Q: The target is a phosphoesterase from a Spirochaetaceae bacterium.

Target sequence: MKIAIISDIHDNVWNLRSVLAVLDDADAMLCCGDLCAPFMVARLVDGFGSRPIHIVFGNNDGDLYRITEAASKFDNVQLHGELFSGRLGGRSFVATHYDTVAAAIDTSKADVVCYGHNHQYALERNANSWVINPGAVMGYTPAGNKEIPVSYVIYDTDLHLAEGRQIGNGNRCGSRPEPLPGPADQASGAHSG

Starting minibinder sequence: GPHPPTPRERRLMQRAAELDREIILRARMLDNKDELGLSDEGIALVRASIKVLAAEFVDVKAQ

A model of the two together, with the target as the first chain:
């Protein structure tokens, strides 16, 4: 199955709509937190429909009571608190909003480790495990007060393969996803055949 | 499953919740390390503590 991995929406309904419009091939979603407002749950469902949506909370998800209430209206939305450790599509996942927690996970015990928080896309392979930050749907990083591309990751559980993708920031009509770089641990040398 | 949790299952759920809180507290300490005045040694100890706690969390959740 194909799992769309997103994070750090920060109430950007416009960028979220653009991302959801290019996820028709995904079977499920994993959101690594910072929605942030309760109404964002319905915005996820608006564009993803009845497909499973898994959410962990980030540090800016402040109204947890009303987020939980909003999610209870949809059978396909699962809230996992601040840490998720479980199986999706036959693969073991650990999901957390915090980069410091993700860095502490023993990758020999998970097929996929997902995080967010710092708004920095990263797609890395550590032995037989993926370590994934999908970047920010918000299209913005507070640390540099900068616009950044909107990014997300597609993970294929059958192939154990992940691909980063980006789209234009803001209200750009007709944006097509473009590939992002793969694992950072590979040398720049190319191999054919 | 459709059944109420057993006493063992309740203890595991409680332990997982305790680990979650301890891990997140330490993650927030690292987010605020400069404001808290953490030394390099203090930062290393907090990171090592998260590693131990997270390993137990994953083990508890696998049961």
């Amino acid at each position: 199955m194909k799992i769309a991995i997103i994070s750090d929406i920060h109430d950007n309904v416009w960028n979220l709509r653009s991302v959801l419009a290019v996820l028709d091939d995904a079977d499920a979603m994993l959101c690594c937190g910072d929605l942030c407002a309760p109404f964002m749950v319905a915005r996820l469902v608006d564009g993803f429909g009845s497909r499973p949506i898994h959410i962990v909370f980030g540090n800016n998800d402040g109204d947890l009571y009303r987020i939980t209430e909003a999610a209870s209206k949809f059978d396909n939305v699962q809230l996992h608190g601040e840490l998720f450790s479980g199986r999706l599509g036959g693969r073991s996942f650990v999901a957390t909003h915090y980069d410091t927690v993700a860095a502490a996970i023993d990758t020999s015990k998970a097929d996929v480790v997902c995080y967010g928080h710092n708004h920095q896309y990263a797609l890395e392979r550590n032995a037989n495990s993926w370590v994934i930050n999908p970047g920010a749907v918000m299209g913005y990083t507070p640390a540099g007060n900068k616009e950044i591309p909107v990014s997300y990751v597609i993970y294929d559980t059958d192939l154990h393969l992940a691909e980063g993708r980006q789209i234009g920031n803001g209200n750009r009509c007709g944006s097509r996803p473009e590939p992002l770089p793969g694992p950072a641990d590979q040398a720049s040398g190319a191999h054919s055949g | 499953g459709p059944h109420p949790p057993t006493p063992r299952e309740r203890r595991l759920m409680q332990r997982a919740a305790e680990l979650d809180r301890e891990i997140i507290l330490r993650a927030r300490m690292l987010d605020n390390k400069d404001e808290l005045g953490l030394s390099d040694e203090g930062i290393a100890l907090v990171r090592a503590s998260i590693k131990v706690l997270a390993a137990e969390f994953v083990d508890v959740k696998a049961q």

A: All the structures and binding effects discussed here are predicted by computation, not measured.

Q: The first trial is I50H, in the binder's second helix. What does it do?

A: It is expected to reduce affinity, so the starting sequence remains the working design. The binder's Ile50 rests against the target's Ala104, whereas the histidine variant cannot be placed reliably on the target. A polar ring is probably a poor partner for alanine's nonpolar methyl group.

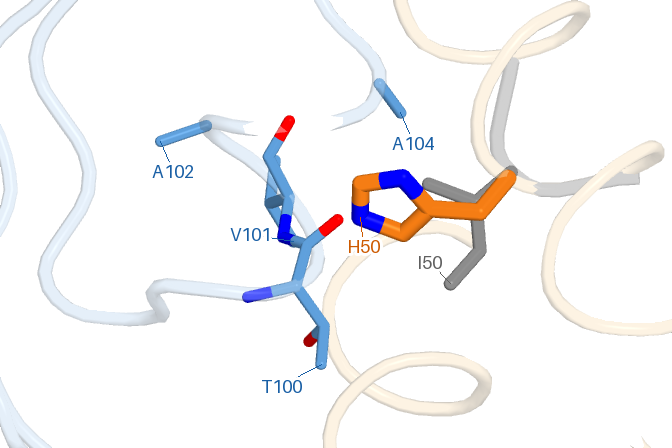
I50H is laid onto the earlier pose near target Val101 and Ala104, with the old side chain gray, the new one orange and target residues blue. Throughout, dashed lines are the polar contacts of just the one model drawn; the text counts only contacts that most of the models share.

Q: What about V58I, farther along that helix?

A: This substitution is expected to enhance affinity, and it enters the working design. Val58 only grazes the target's Ser85, Val94 and Lys109, while Ile58 settles against target Val94 and Ile105. One extra carbon seems to bring a similarly branched side chain within reach of this hydrophobic surface.

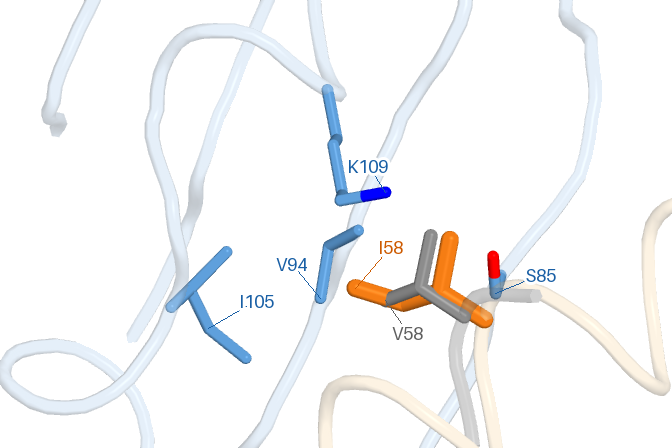
V58I is shown with target Ser85, Val94, Ile105 and Lys109.

Q: How does I23N, in the first helix, fare?

A: A large reduction in affinity is expected, and Ile23 stays. The isoleucine lies against the target's Val101, and with asparagine no dependable binding arrangement emerges. The likely cost is that a polar amide must shed water to meet a valine side chain that offers no hydrogen bond in return.

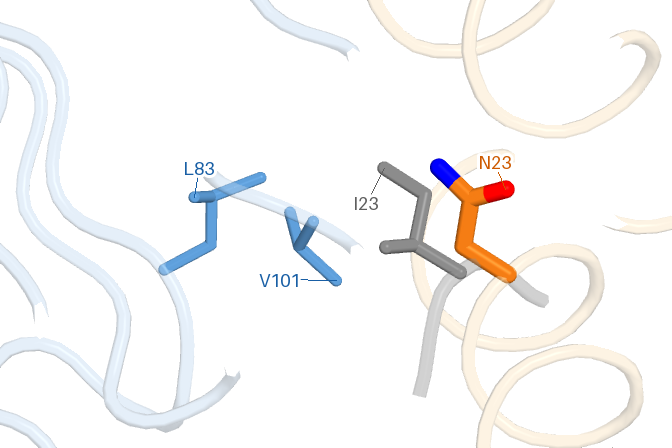
I23N is overlaid on the earlier pose beside target Leu83 and Val101.

Q: And D20E/V46I, with one substitution in each helix?

A: Together they are expected to enhance affinity greatly, and both are carried forward. Asp20 hydrogen-bonds to the backbone of the target's Glu82, despite lying near its negative charge. Glu20 keeps the bond and the like-charge proximity, but its longer side chain also nestles against Glu82. Neither Val46 nor Ile46 has a lasting target contact. The added packing makes Glu20 a plausible source of the gain, though the trial does not separate the two substitutions.

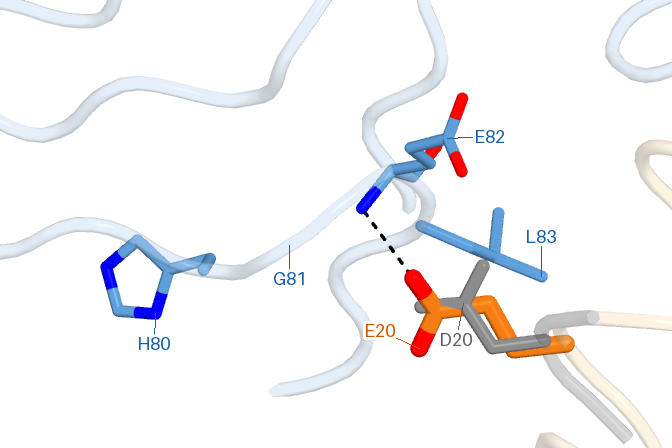
D20E is shown with target His80, Gly81, Glu82 and Leu83.

Q: What happens with E41A, in the second helix?

A: It is expected to reduce affinity sharply, so the working design keeps Glu41. Neither the glutamate's position nor its contacts explain this: it has no persistent partner on the target, yet the alanine variant lacks a reliable bound position. An effect on the binder's own fold is possible, but that is conjecture.

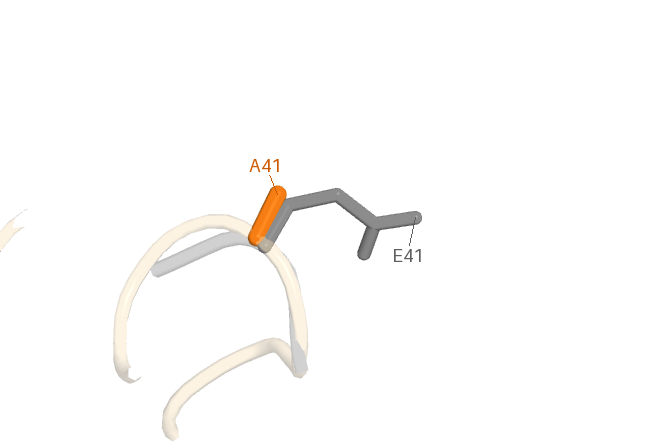
E41A is laid onto the earlier pose, with no target residue close enough to draw.

Q: K51E reverses a charge in the same helix. What follows?

A: The reversal is expected to reduce affinity greatly and is dropped. Lys51 merely brushes the target's Ala104, and the variant's placement is uncertain. Extra negative charge might be unwelcome near a site containing target Glu82 and Asp99, but so light a contact does not account for the loss.

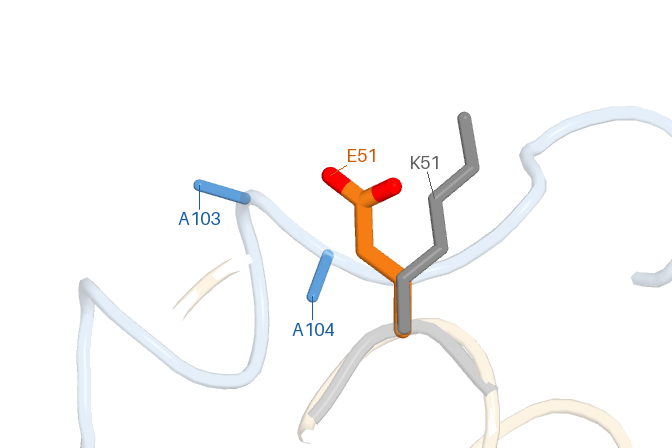
K51E is superimposed on the earlier pose near target Ala103 and Ala104.

Q: What does P2R/H3R do in the binder's N-terminal loop?

A: Affinity is expected to stay about the same, and the working design is unchanged. Neither position engages the target steadily before or after, so the arginines apparently find no partner for their positive charges.

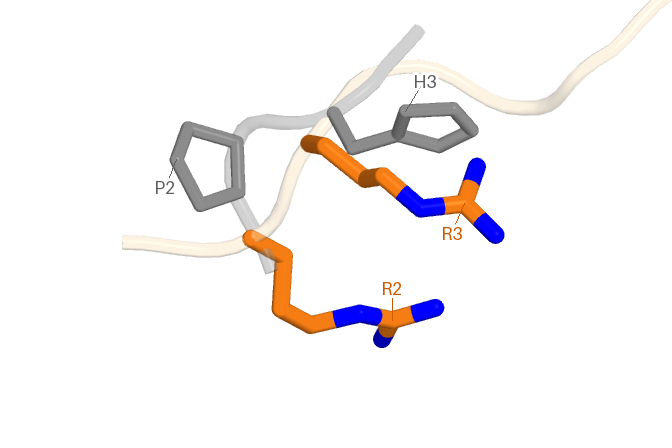
P2R/H3R is shown with no target residue near enough to appear.

Q: How about P4N/L45Q/A54V/D59E, spanning that loop and the second helix?

A: This set is expected to enhance affinity, and all four substitutions join the working design. Ala54 hardly reaches the target's Ile105, whereas the larger Val54 presses against it. Asp59 has a salt bridge to target Lys109 that Glu59 lacks, and the binder's Ile58 loses its packing against target Ile105 and Lys109. Positions 4 and 45 have no regular target contact in either form. Better hydrophobic filling at position 54 may outweigh the losses, but no single substitution can take the credit.

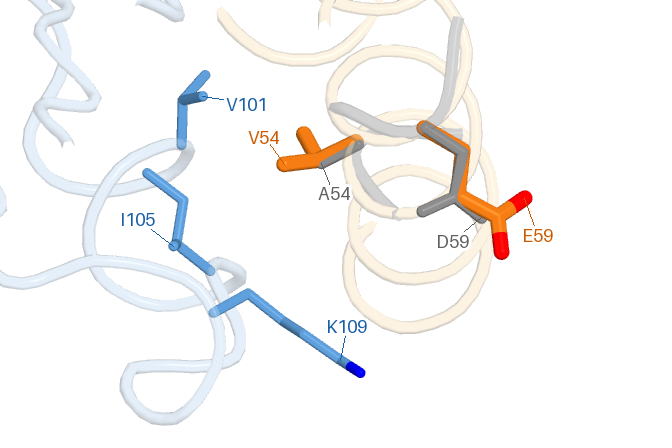
A54V/D59E is shown with target Val101, Ile105 and Lys109.

Q: What comes of H3R/P5Y, back in the loop?

A: No appreciable change in affinity is expected, so neither is adopted. Like His3 and Pro5, the new arginine and tyrosine make no sustained contact with the target. Their larger side chains seem to add nothing to the interface from here.

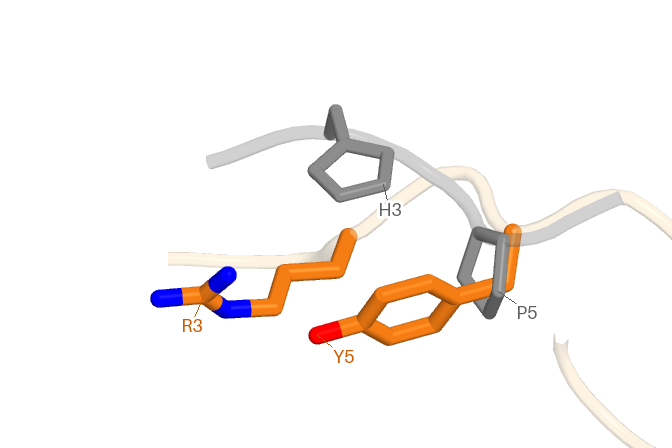
H3R/P5Y is shown without target residues, as none lies close enough.

Q: R28L/F57E alters the first and second helices. How does it compare?

A: It is expected to reduce affinity substantially, and the working design stands. Arg28 forms a salt bridge with the target's Glu82, while uncharged Leu28 only skims target Tyr98. Phe57 covers target Leu83 and Ser85, but Glu57 retains just Leu83, setting a charged residue against a hydrophobic one.

Elsewhere, binder Val54 loses target Ile105, and binder Lys61 trades its packing against Ser85 for hydrogen bonds to the target backbone at His80 and Leu83. Binder Lys51 gains packing against target Ala104, and Glu20 is no longer near the charge of target Glu82. These compensations appear too small, though the loss cannot be apportioned between the substitutions.

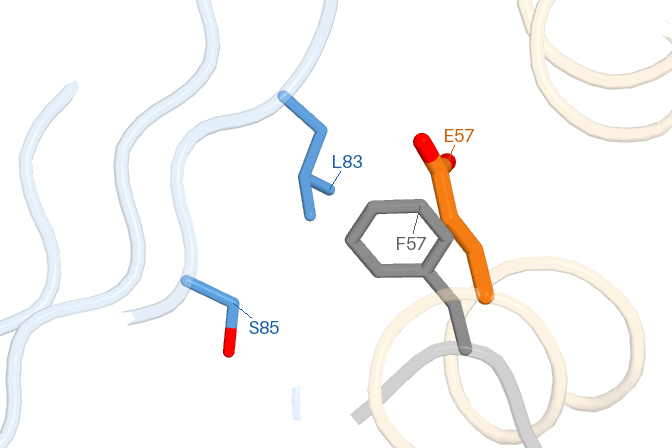
F57E is shown beside target Leu83 and Ser85.

Q: And the loop combination P2R/P5Y?

A: It is expected to leave affinity essentially unchanged and is not kept. Neither the prolines nor their replacements hold on to the target. Along with the other loop trials, this suggests that positions 2, 3 and 5 tolerate quite different side chains.

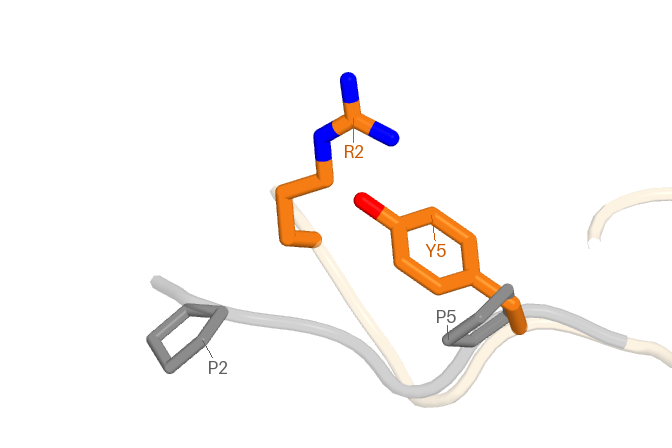
P2R/P5Y is shown with the old binder laid onto the new pose and no target residue within drawing range.

Q: What is the prediction for I23W/K51L, one in each helix?

A: A steep drop in affinity is expected, so both are discarded. In the working design, Ile23 meets the target's Val101 and Lys51 lightly touches its Ala104; the variant has no trustworthy placement. Tryptophan may be too bulky where asparagine is too polar, which would suggest that position 23 needs a medium-sized hydrophobic residue. However, both trials that replace Lys51 also fare badly, so either substitution could be responsible.

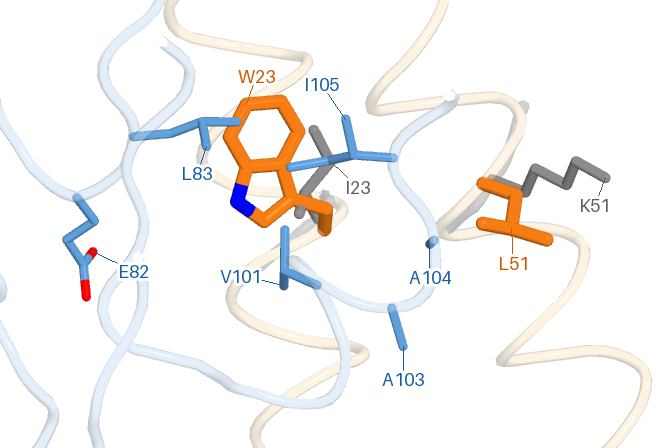
I23W/K51L is laid onto the earlier pose near target Leu83, Val101, Ala104 and Ile105.

Q: How does E20M/R28K/F57Y/K61E, with two substitutions per helix, turn out?

A: The combination is expected to reduce affinity greatly and is set aside. Met20 still leans on the target's Glu82 but loses the hydrogen bond to its backbone. Lys28, although positive, does not reproduce arginine's salt bridge to Glu82 and only brushes target Tyr98. Tyr57 keeps target Leu83 but loses Ser85, and Glu61 gives up Lys61's contact with that same serine. Binder Val54 also parts from target Ile105. Losses around both Glu82 and Ser85 plausibly add up, though their individual costs are unknown.

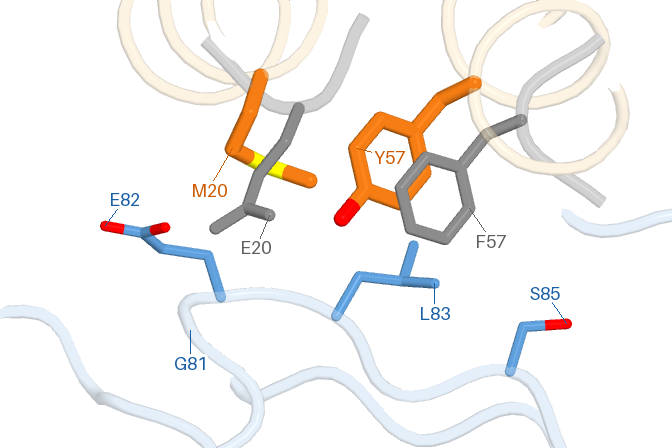
E20M/F57Y is shown with target Gly81, Glu82, Leu83 and Ser85.

Q: What about I23M/I24V/I50V/F57H, again across both helices?

A: Expected affinity falls a long way, and the working design stays as it is. Much of the packing survives: Met23 keeps target Val101 and adds Leu83, Val24 keeps target Glu82 and Tyr98, and Val50 keeps target Val101 and Ala104. His57 holds target Leu83 but loses Ser85, while binder Val54 gains contact with Leu83.

In the first helix, Arg28 loses its salt bridge to target Glu82, Glu20 no longer sits near that residue's charge, and Asp31 stops resting against target His117. The reshaped hydrophobic face may seat the helices differently, at the expense of neighboring interactions.

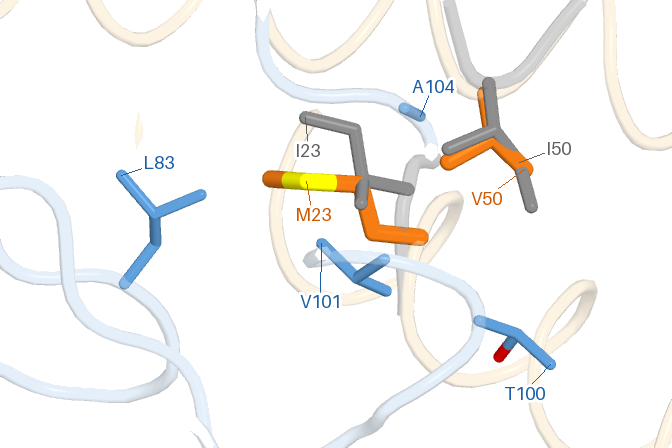
I23M/I50V is shown with target Leu83, Thr100, Val101 and Ala104.

Q: What does A27V/D31S do in the first helix?

A: This pair is expected to reduce affinity and is not carried forward. Val27 lies against the target's Tyr98, as Ala27 does. Ser31 loses the hydrogen bond and packing that Asp31 makes with target His117, and the salt bridge from binder Arg28 to target Glu82 disappears too. Two like-charge pairings also go, binder Asp31 with target Asp99 and binder Glu20 with target Glu82, but that relief seems insufficient.

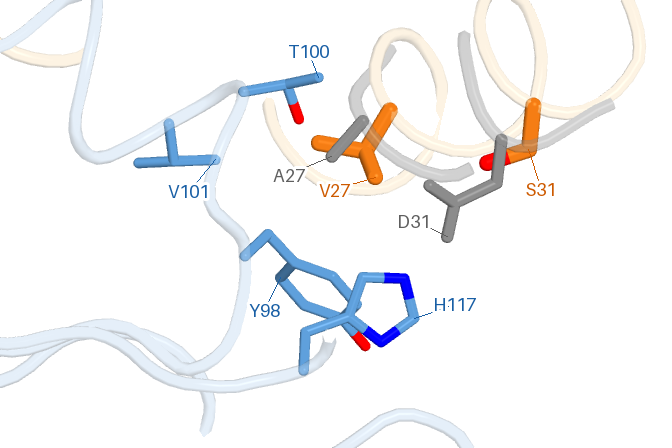
A27V/D31S is shown with target Tyr98, Thr100, Val101 and His117.

Q: And A27V/L30M, in the same helix?

A: Reduced affinity is expected here too, so Ala27 and Leu30 remain. Val27 again keeps the contact with target Tyr98, but Met30 loses leucine's hold on target Thr100. The bridge from binder Arg28 to target Glu82 breaks, and the same like-charge pairings ease. Since both A27V trials lose this bridge, valine's extra bulk may nudge the helix away, although A27V is never tested alone.

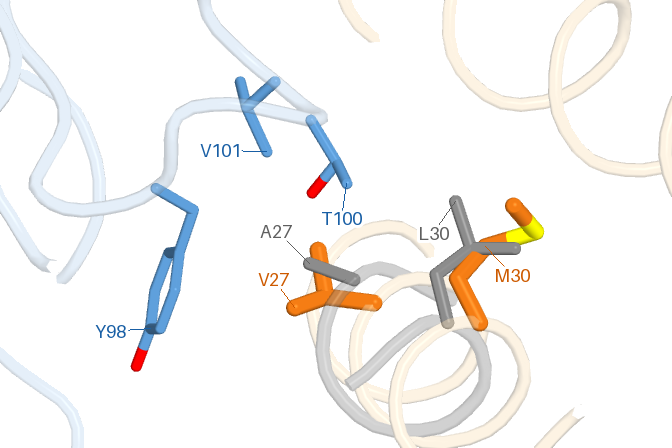
A27V/L30M is shown with target Tyr98, Thr100 and Val101.

Q: Which design comes out best overall?

A: The working design carrying P4N/D20E/L45Q/V46I/A54V/V58I/D59E. These substitutions together are expected to enhance affinity greatly over the start, and the interface is predicted with confidence.

Final sequence: GPHNPTPRERRLMQRAAELEREIILRARMLDNKDELGLSDEGIAQIRASIKVLVAEFIEVKAQ

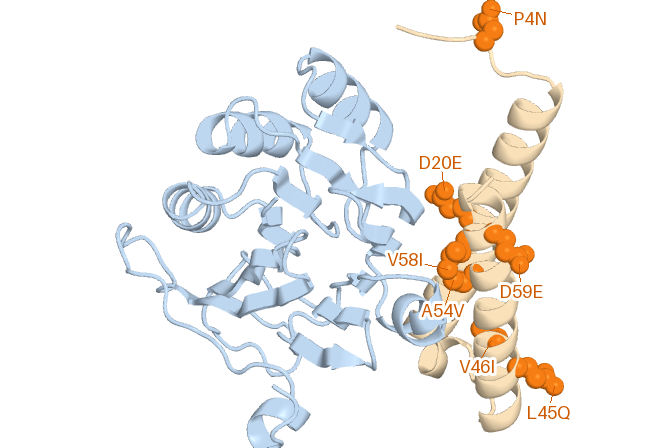
The whole final complex shows the target in pale blue and the binder in pale orange, with side chains that differ from the start as orange spheres.

Q: What does this target want from a binder?

A: The predictions favor a closely fitted hydrophobic face spread over two helices. Binder Ile23 and Ile50 cover target Val101, with Ile50 also reaching Ala104. Binder Val54 and Ile58 supply branched side chains for target Ile105 and Val94, respectively. A nonpolar aromatic ring at binder position 57 spans target Leu83 and Ser85, with binder Lys61 also against the serine.

Along the first helix, they favor Ile24 and a small Ala27 against target Tyr98, and Leu30 against target Thr100. Polar binder residues complete the fit: Glu20 bonds to the backbone of target Glu82, Arg28 pairs with its charge, and Asp31 bonds to target His117. Many of these preferences are inferred from combined substitutions.

The predictions argue against polar replacements at binder positions 23 and 50, against charge reversal at Lys51, and against combinations that break the Arg28 salt bridge, even when they relieve like-charge pairings. They also favor keeping Glu41, despite its lack of a steady target contact, while loop positions 2, 3 and 5 appear to offer little to gain or lose.